Engineer: A glutamate on one of the target's loops stands out at this site, with polar side chains of the nanobody gathered around it. The target is a DUF6841 domain-containing protein from Mycobacteriaceae, possibly just one domain of it.

Target sequence: MPLDADSVDRWIAEYLGTFAACARGEVDMATLLPYYGVPLIFTSADGVTTVMTDDEAAAVIQSLIDGLRANGYHRTEVLHPEVTMLNSSSAVYRAAMSRRNSQNEEIDCPTVTYIVTDDVAGPRIVLLAAG

Starting nanobody: QLQLQESGPGLVKPSETLSLTCTVSGGSVSSSNSLNGWIRQPPGKGLEWIGHINNIGNTNYNPSLENRVTISVDTSKNQFSLKLSSVTAADTAVYYCARRWFNFLFITFKEVRGQGTLVTVSS

The two are predicted to dock like this:
């Protein structure tokens, strides 16, 4: 099934909900990991990391969740989401991601860009840019 | 490398507005992953968070101060500022500007804080 902007938007919303639920311990990592594809690229002003295997992706995503939980992460509020279709197999999703603790206090608000691709295995995030 | 420096009057009269500026060097005030904000320490007391402005311009303020606080950004000067209206002696404190962000490479929150500036509210 080809991607379109509405399906990407719904899929990312589902992913973000799953991520937050996983961070709260309500959903296990095995439910979250299928949202990511390998090779997976993380990029920010701090640098670039490329993971080539599912085990590497799991380790990096777990470390991210642990760091956010240590700072009280509870949920993400998405601000100004924008989907740009590149073609029927790929899209760019960009939004400000206001991350909040259980008292609804903002702990950070990065602008995040996802590159989503869709092949025979379904949609996957293959690049995450923060900032 | 990244440095924050407070500036502004050290003495403010009661009922007037306290106005401070934080100058950012070694980086852009418009970073897309950081919170720029203010904290203060009244004499003999702990640190009190005042508020911050995020990368898209939305503000979050301490509820006890929110009706008196404005935080804003001036990108042309690479600065952000604090205005606290209707001050009383209780607002005498050392005021610090701070920038906080989540570092995705080291998977931890980082903070840079200015050296602090004493503001005294007195006739």
């Amino acid at each position: 099934m080809p991607l379109d902007a509405d399906s990407v938007d719904r899929w990312i919303a589902e992913y973000l909900g799953t991520f937050a639920a996983c961070a709260r311990g309500e959903v296990d990592m095995a439910t979250l990991l299928p949202y990511y594809g390998v090779p997976l690229i993380f990029t920010s002003a701090d640098g670039v990391t490329t993971v080539m295997t599912d085990d590497e992706a799991a380790a990096v995503i777990q470390s991210l969740i642990d760091g956010l939980r240590a700072n009280g992460y509870h949920r993400t509020e998405v601000l100004h989401p924008e989907v740009t279709m590149l073609n029927s197999s790929s899209a760019v999703y960009r939004a400000a991601m206001s991350r909040r603790n259980s008292q609804n206090e903002e702990i950070d608000c990065p602008t995040v860009t996802y590159i989503v691709t869709d092949d025979v295995a379904g949609p996957r995030i293959v690049l995450l840019a923060a900032g | 490398q990244l440095q924050l420096q407070e500036s502004g009057p050290g003495l403010v009269k009661p009922s007037e507005t306290l106005s401070l500026t934080c100058t950012v060097s070694g980086g852009s005030v418009s970073s897309s992953n950081s919170l720029n904000g203010w904290i203060r320490q009244p004499p003999g007391k702990g640190l009190e968070w005042i508020g911050h402005i995020n990368n898209i311009g939305n503000t979050n303020y301490n509820p006890s101060l929110e009706n008196r606080v404005t935080i804003s950004v001036d990108t042309s000067k690479n600065q952000f500022s604090l205005k606290l209206s209707s001050v009383t002696a209780a607002d005498t404190a050392v005021y610090y500007c701070a920038r906080r962000w989540f570092n995705f490479l080291f998977i931890t929150f980082k903070e840079v804080r200015g050296q602090g500036t004493l503001v005294t509210v007195s006739s």

Analyst: That glutamate is E106, numbering each chain sequentially, with no antibody scheme. The binder's CDR2 meets it and the surface around target C109, while CDR3 reaches the helical stretch from target S63 to N71. Every structure and outcome here is computed, and nothing about binding is measured.

Engineer: What does the binder mutation N to Q at position 58 do?

Analyst: It ranks higher than the start and becomes the current lead. Either side chain at this CDR2 position only grazes target L79, and binder F102 loses its contact with target G67, so the contacts don't explain the gain.

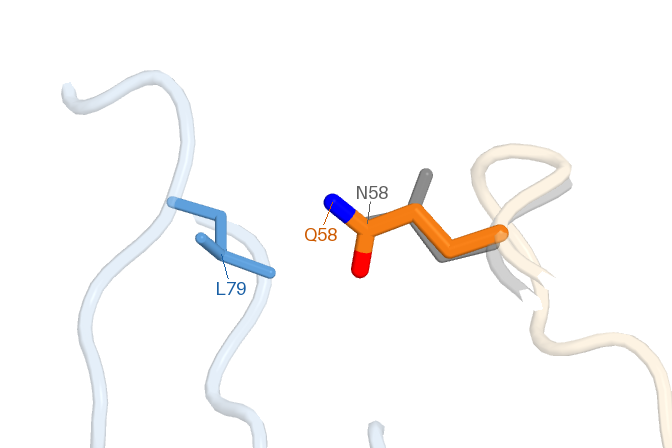
N to Q at position 58, with the old side chain in gray, the new one in orange and target L79 in blue. These views use one predicted model apiece and draw its polar contacts as dashes; only those that persist from model to model count as bonds in the text.

Engineer: And Q to I at position 58?

Analyst: The predicted effect is negative, so Q58 stays. The isoleucine variant has no reliable modelled placement, which leaves the cause open.

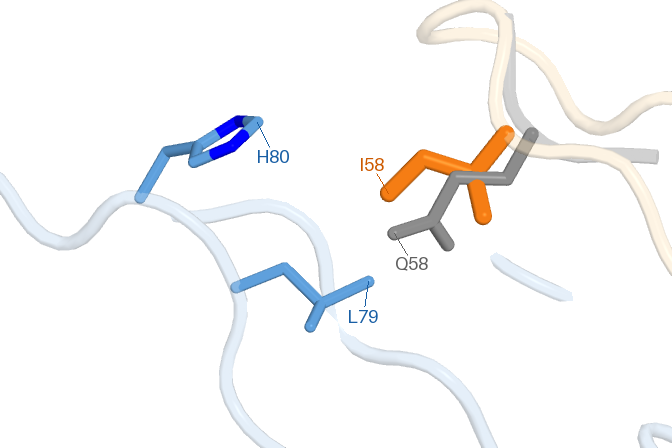
Q to I at position 58, beside target L79 and H80.

Engineer: How does N to S at position 54 fare?

Analyst: It ranks far lower. In CDR2, N54 hydrogen-bonds to target E106 and rests against target C109. The variant's geometry is uncertain, but serine may be too short to do both jobs.

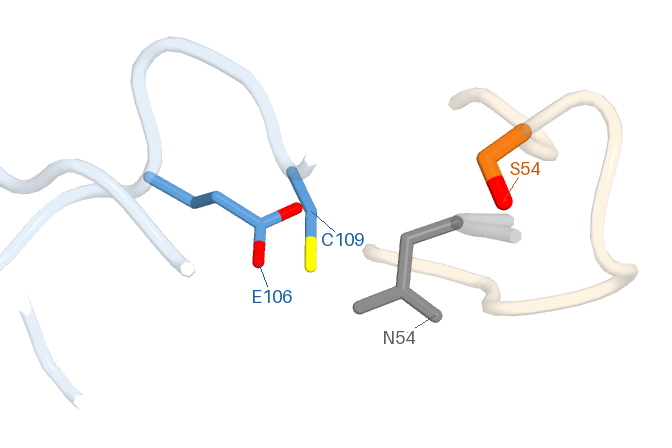
N to S at position 54, with target E106 and C109.

Engineer: What about F to N at position 109?

Analyst: It underperforms badly in silico. Binder F109, in CDR3, lies against target L68, N71, I107 and D108. There is no dependable structure for the variant, though a small amide is probably a poor substitute for a ring beside leucine and isoleucine.

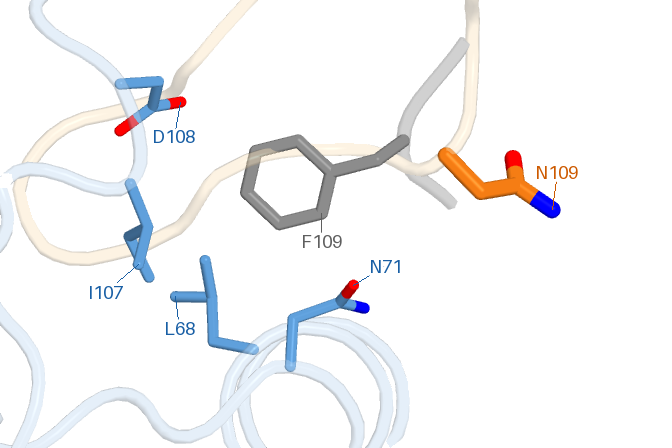
F to N at position 109, overlaid on the earlier design's pose, with target L68, N71, I107 and D108.

Engineer: And N to R at position 60?

Analyst: That is far inferior by the score. N60 in CDR2 hydrogen-bonds to target E106 in the starting design, but only brushes it in the current lead. Arginine might seem a natural partner for glutamate, yet this variant cannot be placed with confidence. Its bulk, or repulsion from the target's nearby R100, could be responsible.

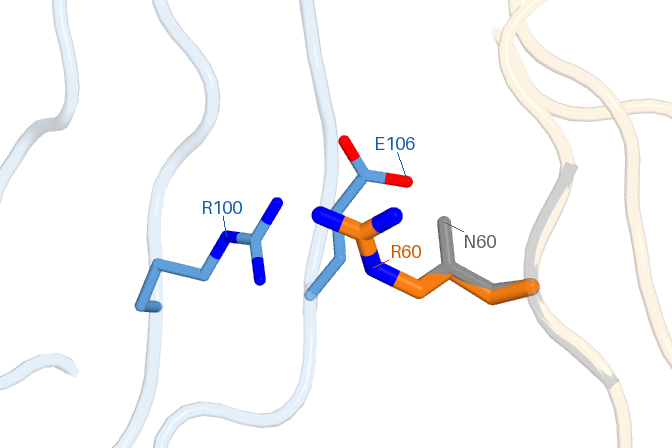
N to R at position 60, overlaid on the earlier design's pose, with target R100 and E106.

Engineer: What comes of I to N at position 107?

Analyst: It outperforms the current lead in silico and is carried forward with Q58. The binder's isoleucine, in CDR3, sits against target S63 and L64. Asparagine keeps those contacts and adds a hydrogen bond to S63, while binder F102 regains target G67. An amide plausibly suits this spot because it offers the serine a polar partner, which isoleucine cannot.

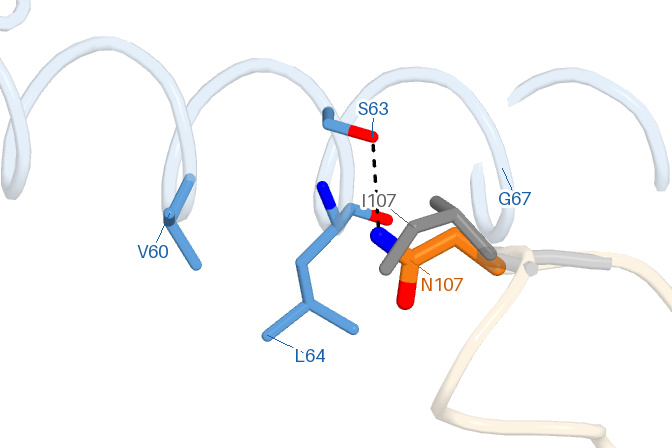
I to N at position 107, with target V60, S63, L64 and G67.

Engineer: How about N to Y at position 103?

Analyst: It ranks lower. N103 in CDR3 hydrogen-bonds to D46 on a target loop. Tyrosine still touches D46 but loses the bond, and binder F104 comes away from target L64. The compact amide seems better placed to donate to this aspartate.

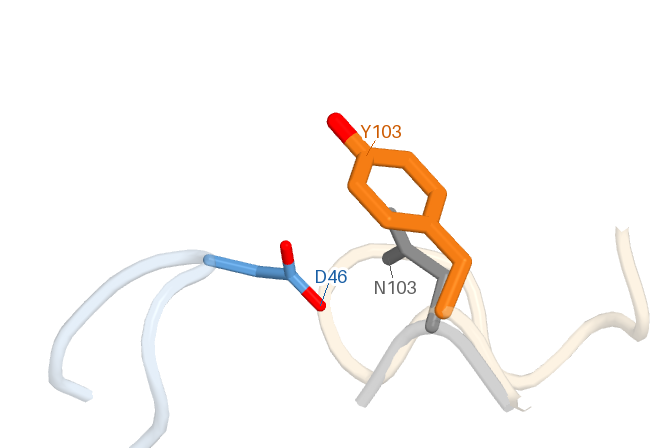
N to Y at position 103, beside target D46.

Engineer: What does I to Y at position 56 do?

Analyst: The predicted effect is strongly negative. I56 in CDR2 nestles against L79 and A96 on the target's strands. Tyrosine keeps A96, trades L79 for target H80 and C109, and hydrogen-bonds to target T111. Meanwhile, binder N55 loses its bond to the backbone of C109. The ring may displace its neighbor, costing more than the new contacts return.

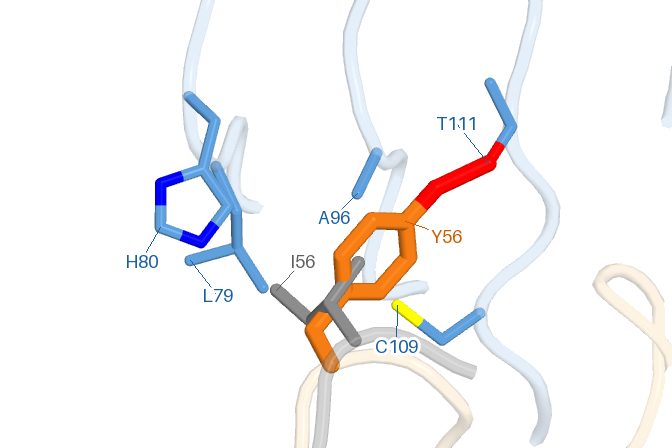
I to Y at position 56, with target L79, H80, A96, C109 and T111.

Engineer: And I to S at position 56?

Analyst: It is inferior by the score, though less severely than tyrosine. Serine only skims target L79, H80 and A96. Together, these rounds suggest that the patch prefers a medium-sized hydrophobic side chain, so I56 stays.

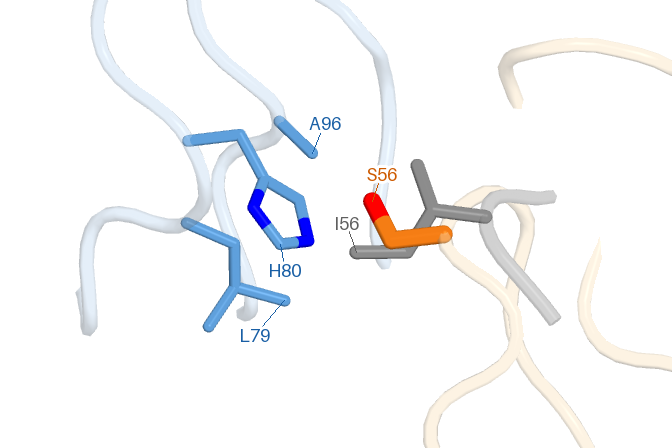
I to S at position 56, with target L79, H80 and A96.

Engineer: What happens with R to Q at position 100?

Analyst: It ranks far below the current lead. The binder's R100, in CDR3, hydrogen-bonds to target N71 and the backbone of target I107. The variant has no trustworthy pose, but glutamine, shorter and uncharged, may be unable to span those partners.

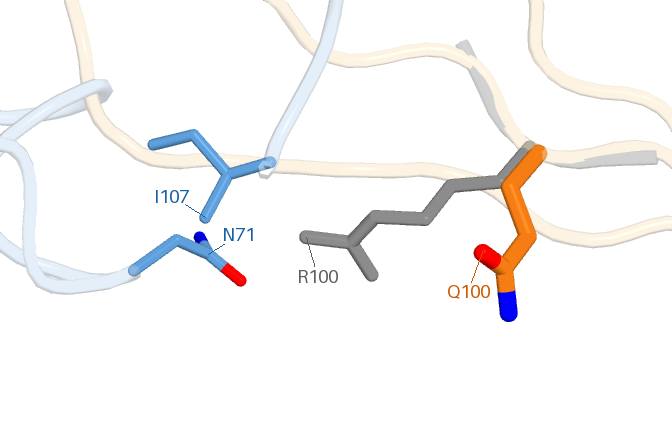
R to Q at position 100, overlaid on the earlier design's pose, with target N71 and I107.

Engineer: And F to I at position 109?

Analyst: It ranks about level, so F109 stays. Isoleucine keeps target N71 and I107 but gives up L68 and D108. Binder R100 swaps its bond to N71 for one to the backbone of target E106, binder S32 bonds to the backbone of target G131, and binder F102 picks up D108. Those adjustments may offset the smaller hydrophobic surface.

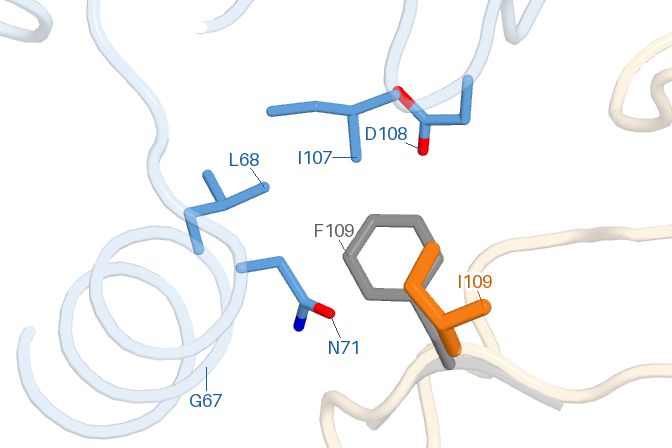
F to I at position 109, with target G67, L68, N71, I107 and D108.

Engineer: How does F to Y at position 104 fare?

Analyst: It is superior by the score and joins Q58 and N107 in the current lead. F104 in CDR3 lies against target S44, L64 and A130, with its backbone hydrogen-bonded to target D46. Tyrosine preserves all that, adds contact with target F42 and hydrogen-bonds to target R99. The likely advantage is a hydroxyl that reaches a polar partner while the ring keeps its seat.

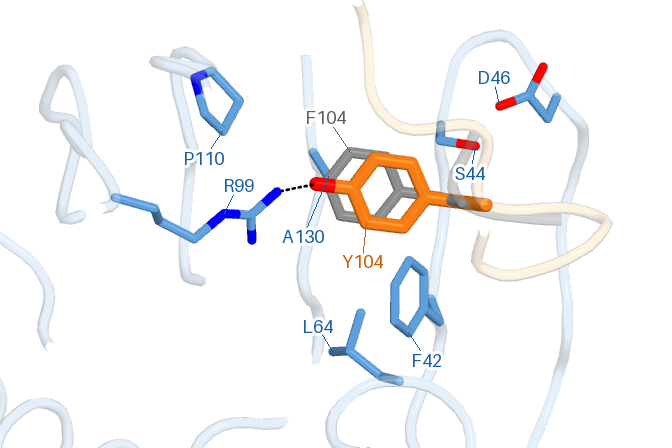
F to Y at position 104, with target F42, S44, D46, L64, R99 and A130.

Engineer: What about R to K at position 100?

Analyst: The predicted effect is roughly neutral, and arginine is retained. Lysine keeps the bond to target N71 but not the one to the backbone of target I107, and binder N33 loses contact with target P110. Set beside glutamine, this suggests that a long, positively charged side chain matters more than that backbone bond.

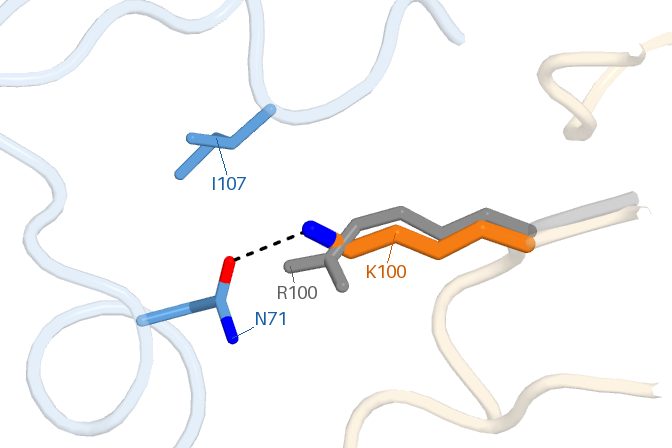
R to K at position 100, with target N71 and I107.

Engineer: What does F to N at position 109 do with binder N107 and Y104 in place?

Analyst: It again ranks far lower. This time asparagine is modelled hydrogen-bonding to target N71, but the ring's packing against target L68, N71, I107 and D108 is gone. Binder L35 also loses target I107, and binder R100 loses its bond to N71. Since isoleucine is tolerated, hydrophobic character seems more important here than aromaticity.

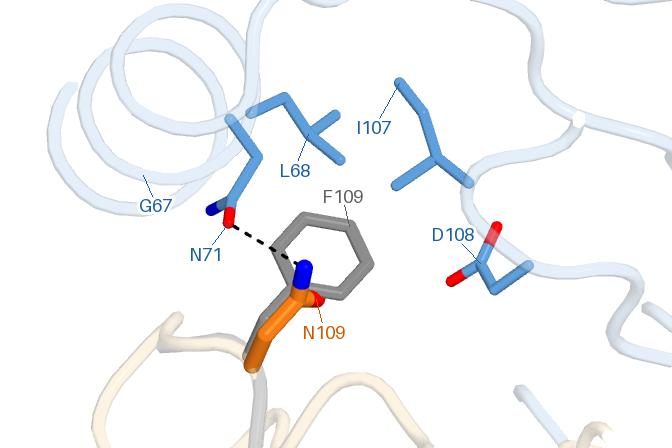
F to N at position 109, with target G67, L68, N71, I107 and D108.

Engineer: And L to K at position 105?

Analyst: It underperforms by a wide margin in silico. L105 in CDR3 makes only glancing contact with target D46, and the lysine variant has no reliable placement. The contacts don't account for so large a drop.

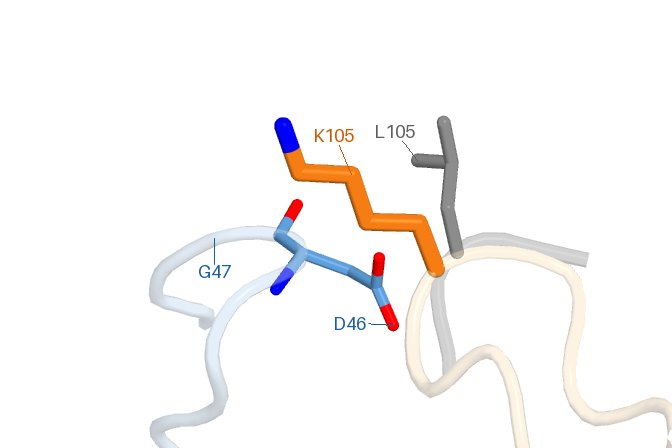
L to K at position 105, overlaid on the earlier design's pose, with target D46 and G47.

Engineer: What comes of N to E at position 55?

Analyst: By the score, it is far inferior. N55 in CDR2 hydrogen-bonds to the backbone of target C109. The variant's arrangement is unresolved, but glutamate is longer, cannot donate a hydrogen bond when charged, and would bring negative charge toward an already acidic loop. Any of these could contribute.

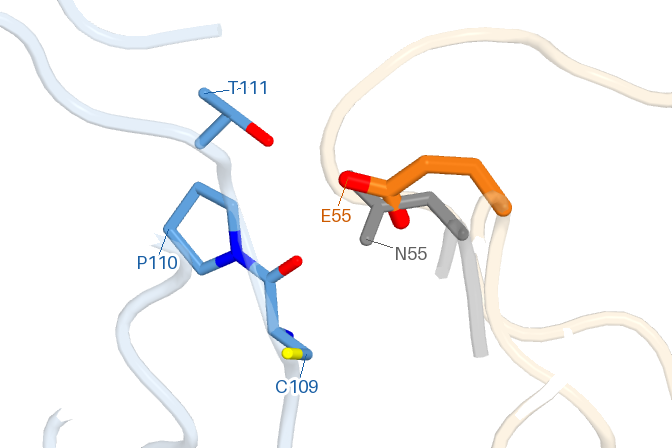
N to E at position 55, overlaid on the earlier design's pose, with target C109, P110 and T111.

Engineer: How about N to K at position 60?

Analyst: The predicted effect is strongly negative. Binder N60 lightly touches target R100 and E106, and the lysine variant yields no convincing pose. With arginine faring similarly, a long cation may be crowded or repelled here, although such faint contacts cannot settle the cause.

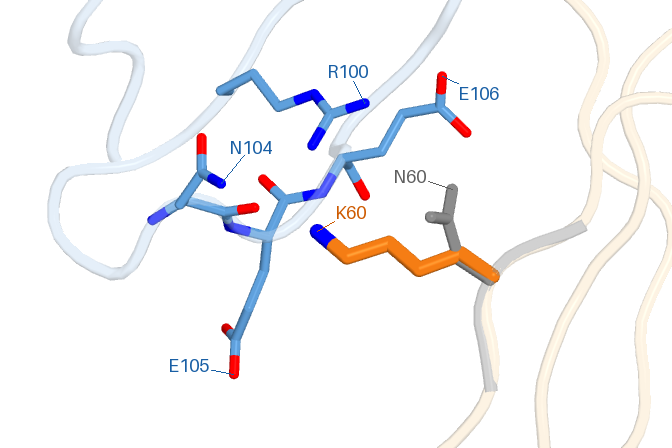
N to K at position 60, overlaid on the earlier design's pose, with target R100, N104, E105 and E106.

Engineer: Which design ranks highest overall?

Analyst: The one combining N to Q at position 58, I to N at position 107 and F to Y at position 104. It ranks far higher than the start, and its predicted interface is moderately confident.

Its sequence: QLQLQESGPGLVKPSETLSLTCTVSGGSVSSSNSLNGWIRQPPGKGLEWIGHINNIGQTNYNPSLENRVTISVDTSKNQFSLKLSSVTAADTAVYYCARRWFNYLFNTFKEVRGQGTLVTVSS

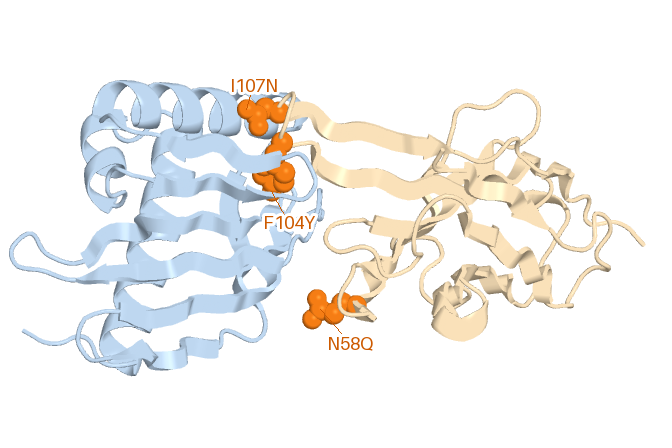
The whole final complex, with the target in pale blue, the binder in pale orange and the side chains that differ from the start as orange spheres.

Engineer: So what does this target want from a binder?

Analyst: In CDR3, the predictions favor hydrophobic packing combined with well-placed hydrogen bonds. That means tyrosine at 104, reaching target R99, and asparagines at 103 and 107 for target D46 and S63. They favor a hydrophobe at 109, phenylalanine or isoleucine, and a long cation at 100, arginine or lysine, near target N71. Binder F102 covers the helical surface, though no mutation tests it.

In CDR2, they favor asparagines at 54 and 55 for target E106 and the C109 backbone, and isoleucine at 56 against target L79 and A96. Glutamine at 58 is also preferred, for unclear reasons.

They disfavor small polar residues at 56 or 109, tyrosine at 56 or 103, serine at 54, glutamate at 55, isoleucine at 58 and glutamine at 100. They also argue against adding positive charge at 60 or 105, even with an acidic target residue close by.